The starting design is an antibody Fv directed at the gpW family head-tail joining protein of Brevundimonas. The structures and binding effects described here all come from computational prediction, not from measurement.

Target sequence: MTTPAQCLVEAEAAYHALMTGRAAVTVTDQSGESITYGRARASDLAGYITNLKQQISGRPSPKTIRFRTSKGI

Starting design: VH: QVQLQESGPGLVQPSQSLSITCTVSGFSLTRNVIHWVRQSPGKGLEWLGVIPIYGGPDYNAAFISRLSISKDNSKSQVFFKMNSLQTNDTAIYFCVRDEGRQQGLDYWGQGTLVTVSA VL: DVLMTQTPLSLPVSLGDQASISCRSSQTFDDSDDAAFFEWYLQKPGQSPKLLIYKASIRDSGVPDRFSGSGSGTDFTLKISRVEAADLGVYYCFQTLELPLTFGGGTKLEIK

Folding the sequences together gives this model.
Amino acid sequence: MTTPAQCLVEAEAAYHALMTGRAAVTVTDQSGESITYGRARASDLAGYITNLKQQISGRPSPKTIRFRTSKGI
Amino acid sequence: QVQLQESGPGLVQPSQSLSITCTVSGFSLTRNVIHWVRQSPGKGLEWLGVIPIYGGPDYNAAFISRLSISKDNSKSQVFFKMNSLQTNDTAIYFCVRDEGRQQGLDYWGQGTLVTVSA
Amino acid sequence: DVLMTQTPLSLPVSLGDQASISCRSSQTFDDSDDAAFFEWYLQKPGQSPKLLIYKASIRDSGVPDRFSGSGSGTDFTLKISRVEAADLGVYYCFQTLELPLTFGGGTKLEIK
Repeated sequence: MTTPAQCLVEAEAAYHALMTGRAAVTVTDQSGESITYGRARASDLAGYITNLKQQISGRPSPKTIRFRTSKGI
Repeated sequence: QVQLQESGPGLVQPSQSLSITCTVSGFSLTRNVIHWVRQSPGKGLEWLGVIPIYGGPDYNAAFISRLSISKDNSKSQVFFKMNSLQTNDTAIYFCVRDEGRQQGLDYWGQGTLVTVSA
Repeated sequence: DVLMTQTPLSLPVSLGDQASISCRSSQTFDDSDDAAFFEWYLQKPGQSPKLLIYKASIRDSGVPDRFSGSGSGTDFTLKISRVEAADLGVYYCFQTLELPLTFGGGTKLEIK
């Protein structure tokens, strides 16, 4: 099982390699599946990196019902 | 089994908008990329754009001013909208799967014919 | 945009012959990793295109071994060692190296 932090390290290294001349890079996603990004799809990998960063910085600690998330709209 | 099904209007008048829904089954949009391709007698196969697993769509620059691609992962649907159609937009429109492993466009929908005629 | 030029436009053959279809790119695929961004498709009459070859030389699942792809740089070739009736249709090359992704103009394989 791969954590968001482990995936992020791999994804950022892959993005750097792609931006510095590799034609394609392959990363393992959070489910353990391989995803390949070519130069034409570098923005897809950037989107994945952004998603992982959001999971890490926005990942909630375990919460009790005293948290205000129960408000429906 | 992997399937993609395009649903479009068939006949469109010039200057109108085109909306096509691609409904997929046998795979998840959270793990697969969808491309849009059209085929016309005058231009053959043209790649129009792509909606990736993460992030926003990318478009062929020739269409970017009038094309919008979006998806709803939970409904297994991809949405294609193109504005300001002209007669040379008459084509068969395909949605196409890409597993994102550099293994090609492996499943194509049957295509939907869109005719633009006054 | 990367221009993909296929030759010939029409290729008449007899069944059992070898067929050879060429695709030239306006932009070089400089190393073996760039060959990963080159594909061949077959569209039979009345059908959607079907993936034949990806990464320039790897056959998709279920594609007979009489199909072979090769090439590097700007020049790519698809060969069919023994043409069968099921092989008739239009062949397209496709590049995924640069946006927009582009197809070749097609090569029609047909009986003499």

The prefixes H: and L: mark the binder's heavy and light chains, and target residues have no prefix. Numbering is sequential along each chain.

In CDR-H2, H:Pro52 and H:Tyr54 rest on a helical stretch of the target. Along the target's strands, H:Arg31 and H:Arg101 form salt bridges with Glu33, and H:Gly100 pairs its backbone with that of Thr36. H:Asp98 makes a salt bridge with loop residue Arg41, while the light chain covers Arg22 to Ala24 and Gly38 to Ala40. This design is the first template, meaning the best design so far, from which each mutant is made and against which it is judged.

What happens when H:Tyr54→Val in CDR-H2 is combined with L:Glu98→Trp in CDR-L3?

The mutant is far inferior by the score. In the template, the tyrosine lies against Gly47, Tyr48 and Asn51, and the glutamate only grazes Arg39 and Ala40. The mutant cannot be placed reliably on the target. Valine may be too short to cover the helix, or tryptophan too bulky for its site, but the effects cannot be separated.

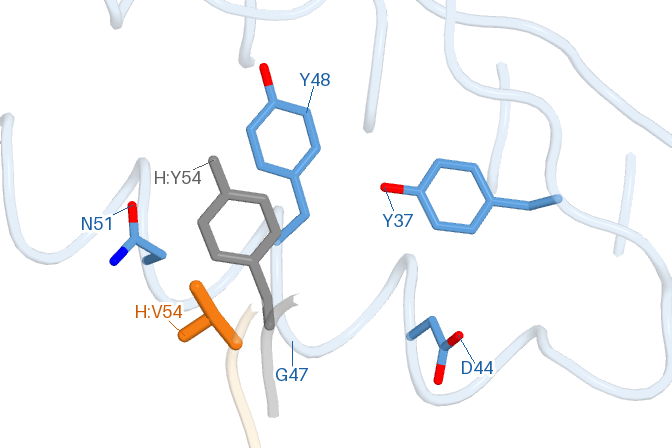
H:Tyr54→Val is overlaid on the template's pose, with the old side chain gray, the new one orange, and target residues including Gly47, Tyr48 and Asn51 blue. In every panel, a dashed line is a polar contact in that particular model; a bond that most other predictions lack is treated as absent in the text.

How does H:Val33→Ile in CDR-H1 fare together with L:Asp33→Lys in CDR-L1?

This pair is superior by the score and becomes the template. Isoleucine keeps valine's light contact with Arg41 and also brushes Asp44. Lysine gives up aspartate's salt bridge with Arg22 for glancing contacts with Ala24, Thr26 and Thr36. As the binder shifts, H:Gly100 gains a backbone hydrogen bond to Arg41, and L:Phe37 trades Ala23 for Thr36. The benefit may come from this new seating, and neither mutation can be credited alone.

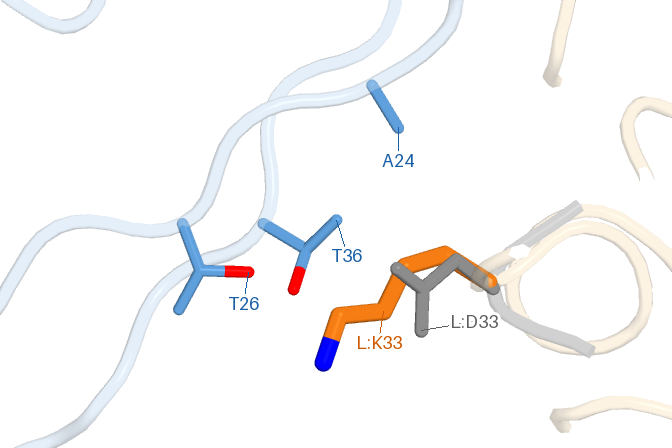
L:Asp33→Lys appears with Ala24, Thr26 and Thr36, the old binder overlaid on the new pose.

What does L:Phe37→Ser do in CDR-L1?

By the score, it is inferior. The phenyl ring lies across Ala24, Thr36, Tyr37 and Gly38, whereas the small, polar serine finds no lasting contact. The binder moves, losing the backbone hydrogen bonds from H:Gly100 to Arg41 and from L:Leu97 to Ala40. The ring probably helps seat the Fv.

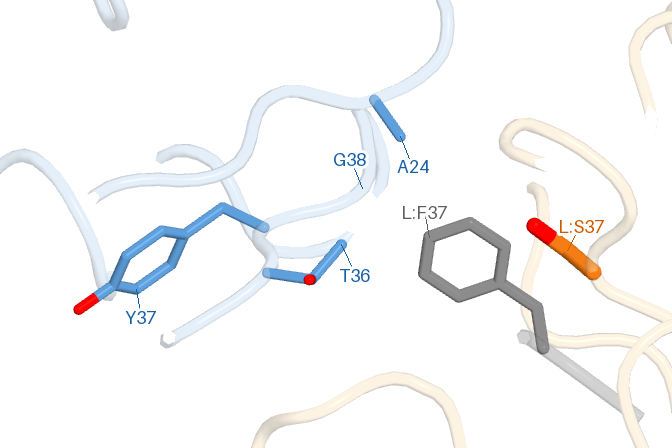
L:Phe37→Ser is shown with Ala24, Thr36, Tyr37 and Gly38.

And L:Phe37→Leu at the same position?

Leucine is also inferior by the score. It merely skims Ala23, and the binder shifts and loses the same backbone bonds, although H:Asp98 gains a salt bridge with Arg41. Hydrophobicity alone seems insufficient: a flat ring may fit better over small residues such as Ala24 and Gly38.

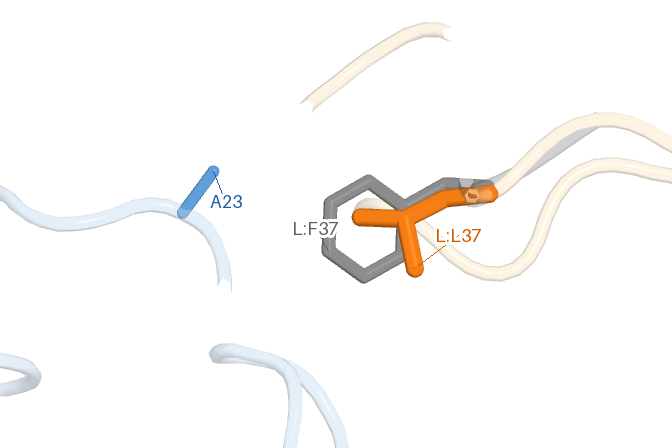
L:Phe37→Leu appears beside Ala23, the old binder overlaid on the new pose.

What comes of pairing H:Tyr54→Leu with L:Phe37→Val?

The result is far inferior by the score. Aliphatic side chains replace both the ring on the target helix and the ring over Ala24 and Gly38, and no dependable pose emerges. Lost aromatic packing is a plausible cause, though each mutation's share is unknown.

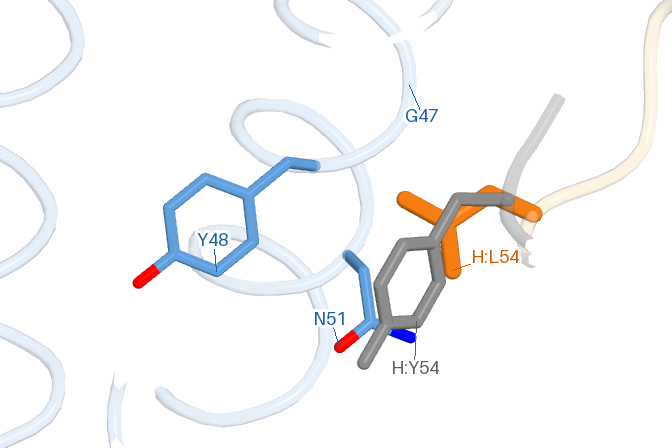
H:Tyr54→Leu is overlaid on the template's pose near Gly47, Tyr48 and Asn51.

How does the design respond to L:Leu101→Val in CDR-L3?

This mutant is far inferior by the score. The leucine makes only marginal contact with Ala40, yet with valine the binder's placement becomes uncertain. Target contacts do not explain so large an effect; the leucine may support the binder's own loops.

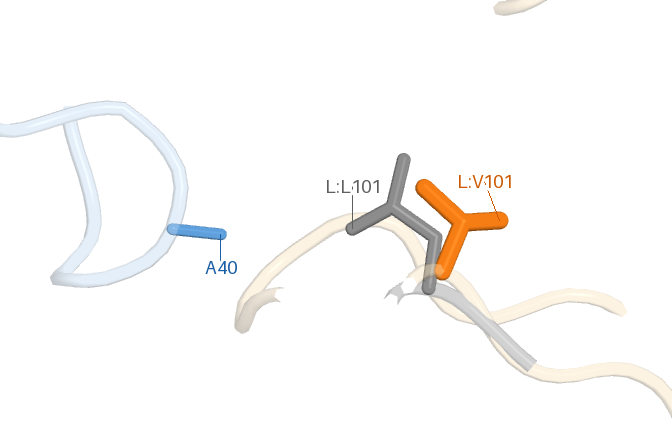
L:Leu101→Val is overlaid on the template's pose beside Ala40.

What is the effect of H:Pro52→Arg in CDR-H2?

Arginine is inferior to proline by the score. It keeps the packing against Asp44 and adds a salt bridge to that residue and a hydrogen bond to the Ala40 backbone. However, it also brings a positive charge close to Arg41. That repulsion, or the cost of burying a charge, may outweigh the new bonds.

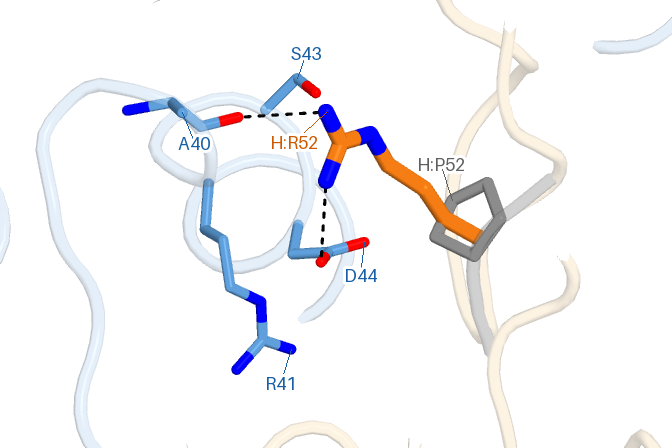
H:Pro52→Arg appears with Ala40, Arg41, Ser43 and Asp44, the old binder overlaid on the new pose.

What about L:Leu99→Ser in CDR-L3?

It is inferior by the score. Serine still rests on Ala40, as leucine does, but offers less nonpolar surface. The pose changes, with H:Asp98 gaining a salt bridge to Arg41 and H:Gly100 losing its backbone hydrogen bond there. Leucine may simply fit the alanine's methyl group better.

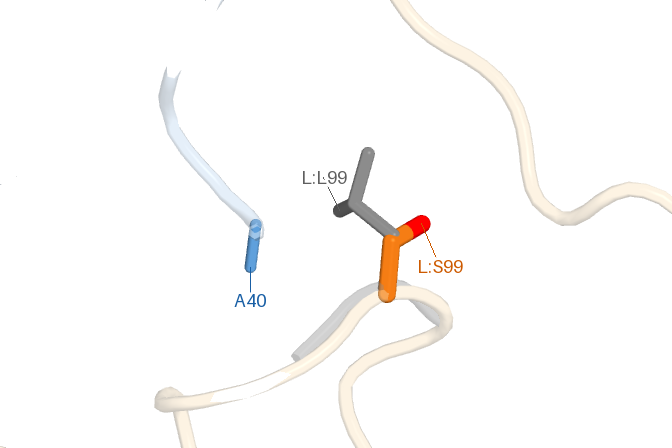
L:Leu99→Ser appears beside Ala40, the old binder overlaid on the new pose.

How does H:Pro52→Trp compare with the template?

It is far superior by the score and is carried forward. Where proline packs only against Asp44, tryptophan spans Ala40, Arg41 and Asp44 and hydrogen-bonds to Ser43. Its neighbours H:Ile53 and H:Tyr54 gain backbone hydrogen bonds to Asp44, and the tyrosine now packs there too. The indole offers a broad surface and a hydrogen-bond donor without arginine's charge, which probably suits a patch holding both acidic and basic residues.

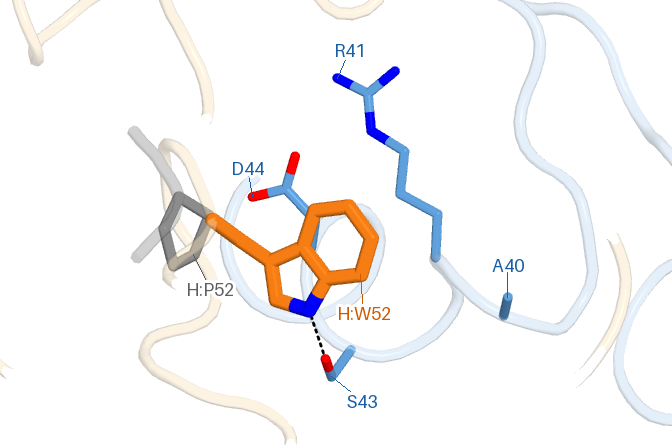
H:Pro52→Trp is shown with Ala40, Arg41, Ser43 and Asp44.

What follows from H:Trp52→Val together with H:Gly100→Tyr in CDR-H3?

By the score, the combination is far inferior. Valine retains only the packing on Asp44. The new tyrosine lies against Glu33 and Ile35 but lacks glycine's backbone bond to Arg41. The binder shifts, H:Tyr54 stops packing on Asp44, and hydrogen bonds vanish from H:Gly55 to Asp44 and from H:Gln102 to Thr36. Removing the indole is a likely contributor, but the tyrosine's own effect is not isolated.

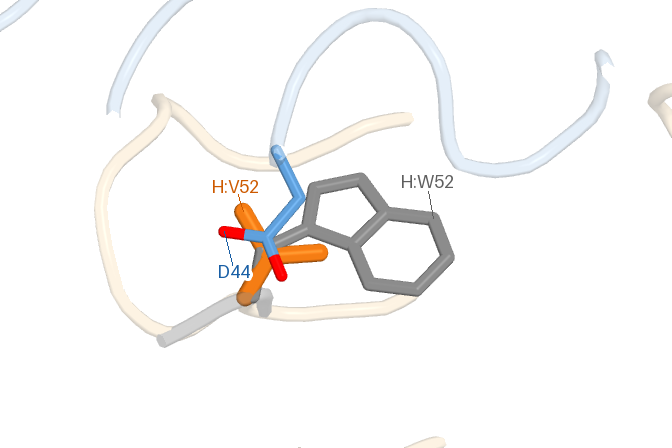
H:Trp52→Val appears beside Asp44, the old binder overlaid on the new pose.

What does H:Gly100→Lys do on its own?

Lysine is superior by the score and joins the template. It preserves the backbone hydrogen bond to Arg41, while its side chain forms salt bridges with Asp29 and Glu33, hydrogen-bonds to Ser31, and lies along Glu33 and Ile35. A long hydrocarbon stem with a positive tip seems well matched to these acidic strands, enough to offset H:Gln102 losing its hold on Thr36.

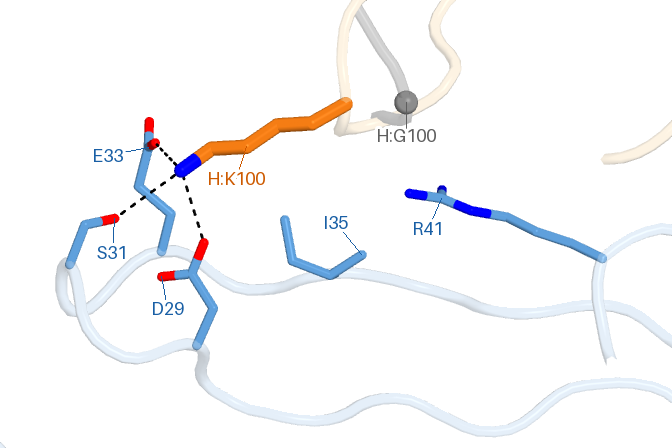
H:Gly100→Lys appears with Asp29, Ser31, Glu33, Ile35 and Arg41, the old binder overlaid on the new pose.

How does H:Gly55→Met in CDR-H2 turn out?

The mutant is far inferior by the score. Glycine's backbone hydrogen bond to Asp44 gives way to methionine packing against Ser43, Ala46 and Gly72. In the altered pose, H:Gln102 meets Thr36 and L:Leu97 meets Arg39, but H:Lys100 loses its bond to Ser31. The added packing apparently cannot replace the close backbone approach that glycine allows.

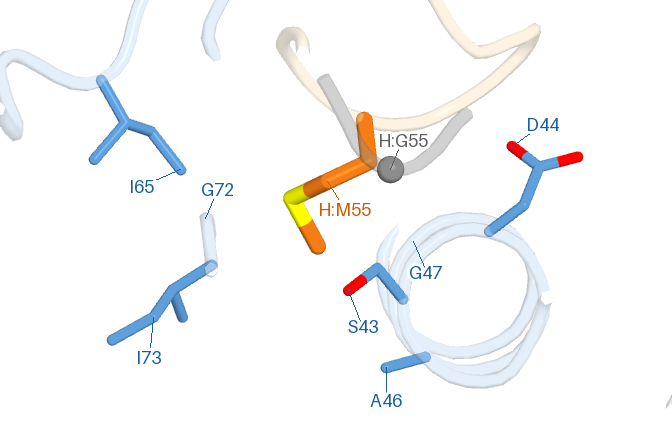
H:Gly55→Met is shown with target residues including Ser43, Asp44, Ala46 and Gly72.

What happens with H:Asp58→Gly, further along that loop?

Glycine here is far inferior by the score. Aspartate's hydrogen bond to Ser43 disappears, with no stable contact in its place. H:Lys100 also loses its hydrogen bonds to Ser31 and Arg41, although H:Arg31 engages Ser31 and Glu33. The aspartate may anchor the loop in a way that positions the rest of the heavy chain.

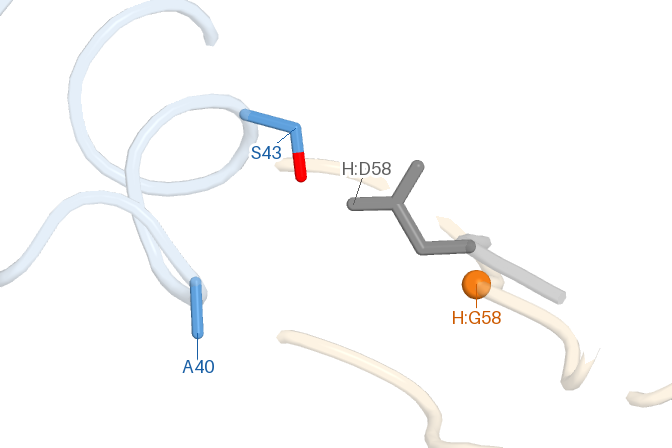
H:Asp58→Gly is shown with Ala40 and Ser43.

How does L:Leu99→Phe fare in CDR-L3?

It is far inferior to the template by the score. Both side chains sit against Ala40, so the contacts leave the result unexplained. Since serine also falls short, this site may need leucine's particular size and shape.

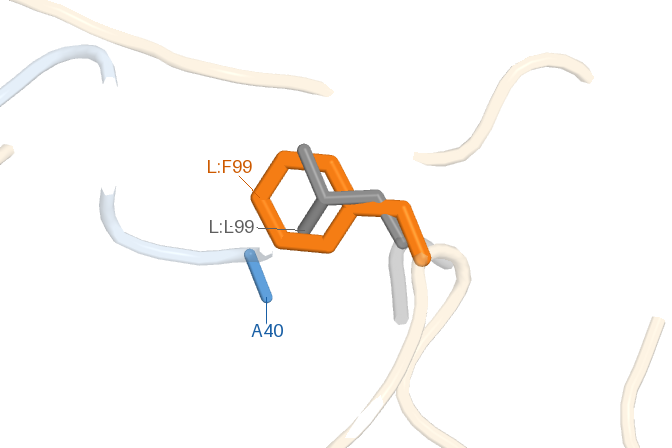
L:Leu99→Phe is shown beside Ala40.

What does H:Trp52→Leu change?

By the score, leucine is far inferior. It packs against Ser43 and Asp44 but no longer covers Ala40 or Arg41, and its side chain cannot hydrogen-bond to Ser43. Elsewhere, H:Arg101 gains packing on Glu33 while H:Lys100 loses its bond to Ser31. This single mutation supports the inference that the indole's breadth and polar nitrogen matter.

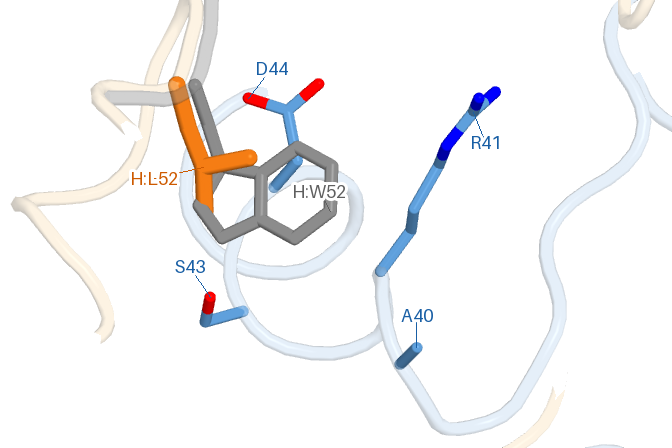
H:Trp52→Leu is shown with Ala40, Arg41, Ser43 and Asp44.

What results from H:Ile53→Val in CDR-H2 with L:Leu97→Ile in CDR-L3?

The pair is inferior by the score. Valine keeps the backbone hydrogen bond to Asp44. L:Ile97 pairs its backbone with that of Ala40, where leucine only brushes Arg39 and Ala40. H:Asp98 gains a salt bridge with Arg41, and H:Gln102 gains packing on Thr36. However, H:Trp52 loses its bond to Ser43, and H:Lys100 loses its bond to Ser31 and its packing on Glu33. Those losses may dominate, though neither mutation is tested alone.

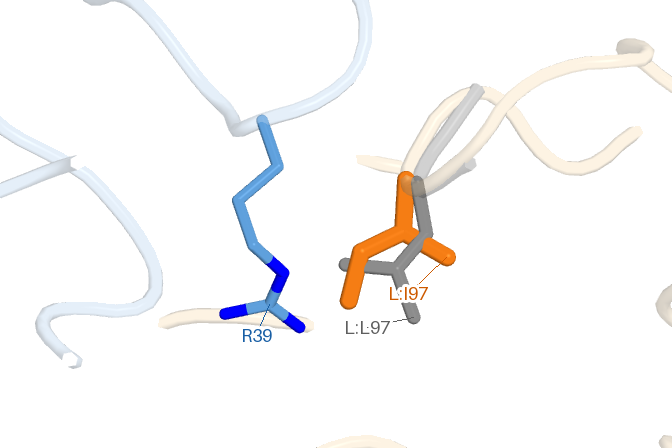
L:Leu97→Ile is shown beside Arg39.

Which design is the best overall?

It is the template carrying H:Val33→Ile, L:Asp33→Lys, H:Pro52→Trp and H:Gly100→Lys. It is far superior to the starting design by the score, and its interface is predicted with confidence.

Final design: VH: QVQLQESGPGLVQPSQSLSITCTVSGFSLTRNIIHWVRQSPGKGLEWLGVIWIYGGPDYNAAFISRLSISKDNSKSQVFFKMNSLQTNDTAIYFCVRDEKRQQGLDYWGQGTLVTVSA VL: DVLMTQTPLSLPVSLGDQASISCRSSQTFDDSKDAAFFEWYLQKPGQSPKLLIYKASIRDSGVPDRFSGSGSGTDFTLKISRVEAADLGVYYCFQTLELPLTFGGGTKLEIK

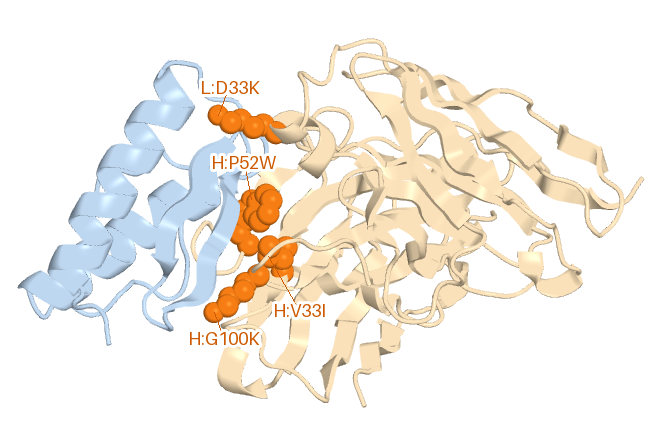
The whole final complex shows the target in pale blue and the binder in pale orange, with side chains that differ from the start as orange spheres.

What does this target want from a binder?

The predictions favor tryptophan at H:52, spread over Ala40, Arg41 and Asp44, and lysine at H:100, reaching the acidic Asp29 and Glu33. They also favor a CDR-H2 backbone that hydrogen-bonds to Asp44, with glycine kept at H:55 and aspartate at H:58 bonding to Ser43. On the light chain, they prefer a flat phenylalanine at L:37 over Ala24 and Gly38, and leucines at L:99 and L:101.

Keeping H:Tyr54 on the helix looks prudent, although it is changed only alongside other mutations. H:Ile33 and L:Lys33 are supported only as a pair, and that lysine ends up near the like-charged Arg22.

The predictions argue against arginine or a smaller aliphatic residue at H:52, bulk at H:55, removal of the H:58 side chain, loss of the L:37 ring, and resizing the leucines at L:99 and L:101. Added contacts alone do not ensure stronger predicted binding, particularly when they come at the expense of those made by H:Trp52, H:Lys100 and the CDR-H2 backbone.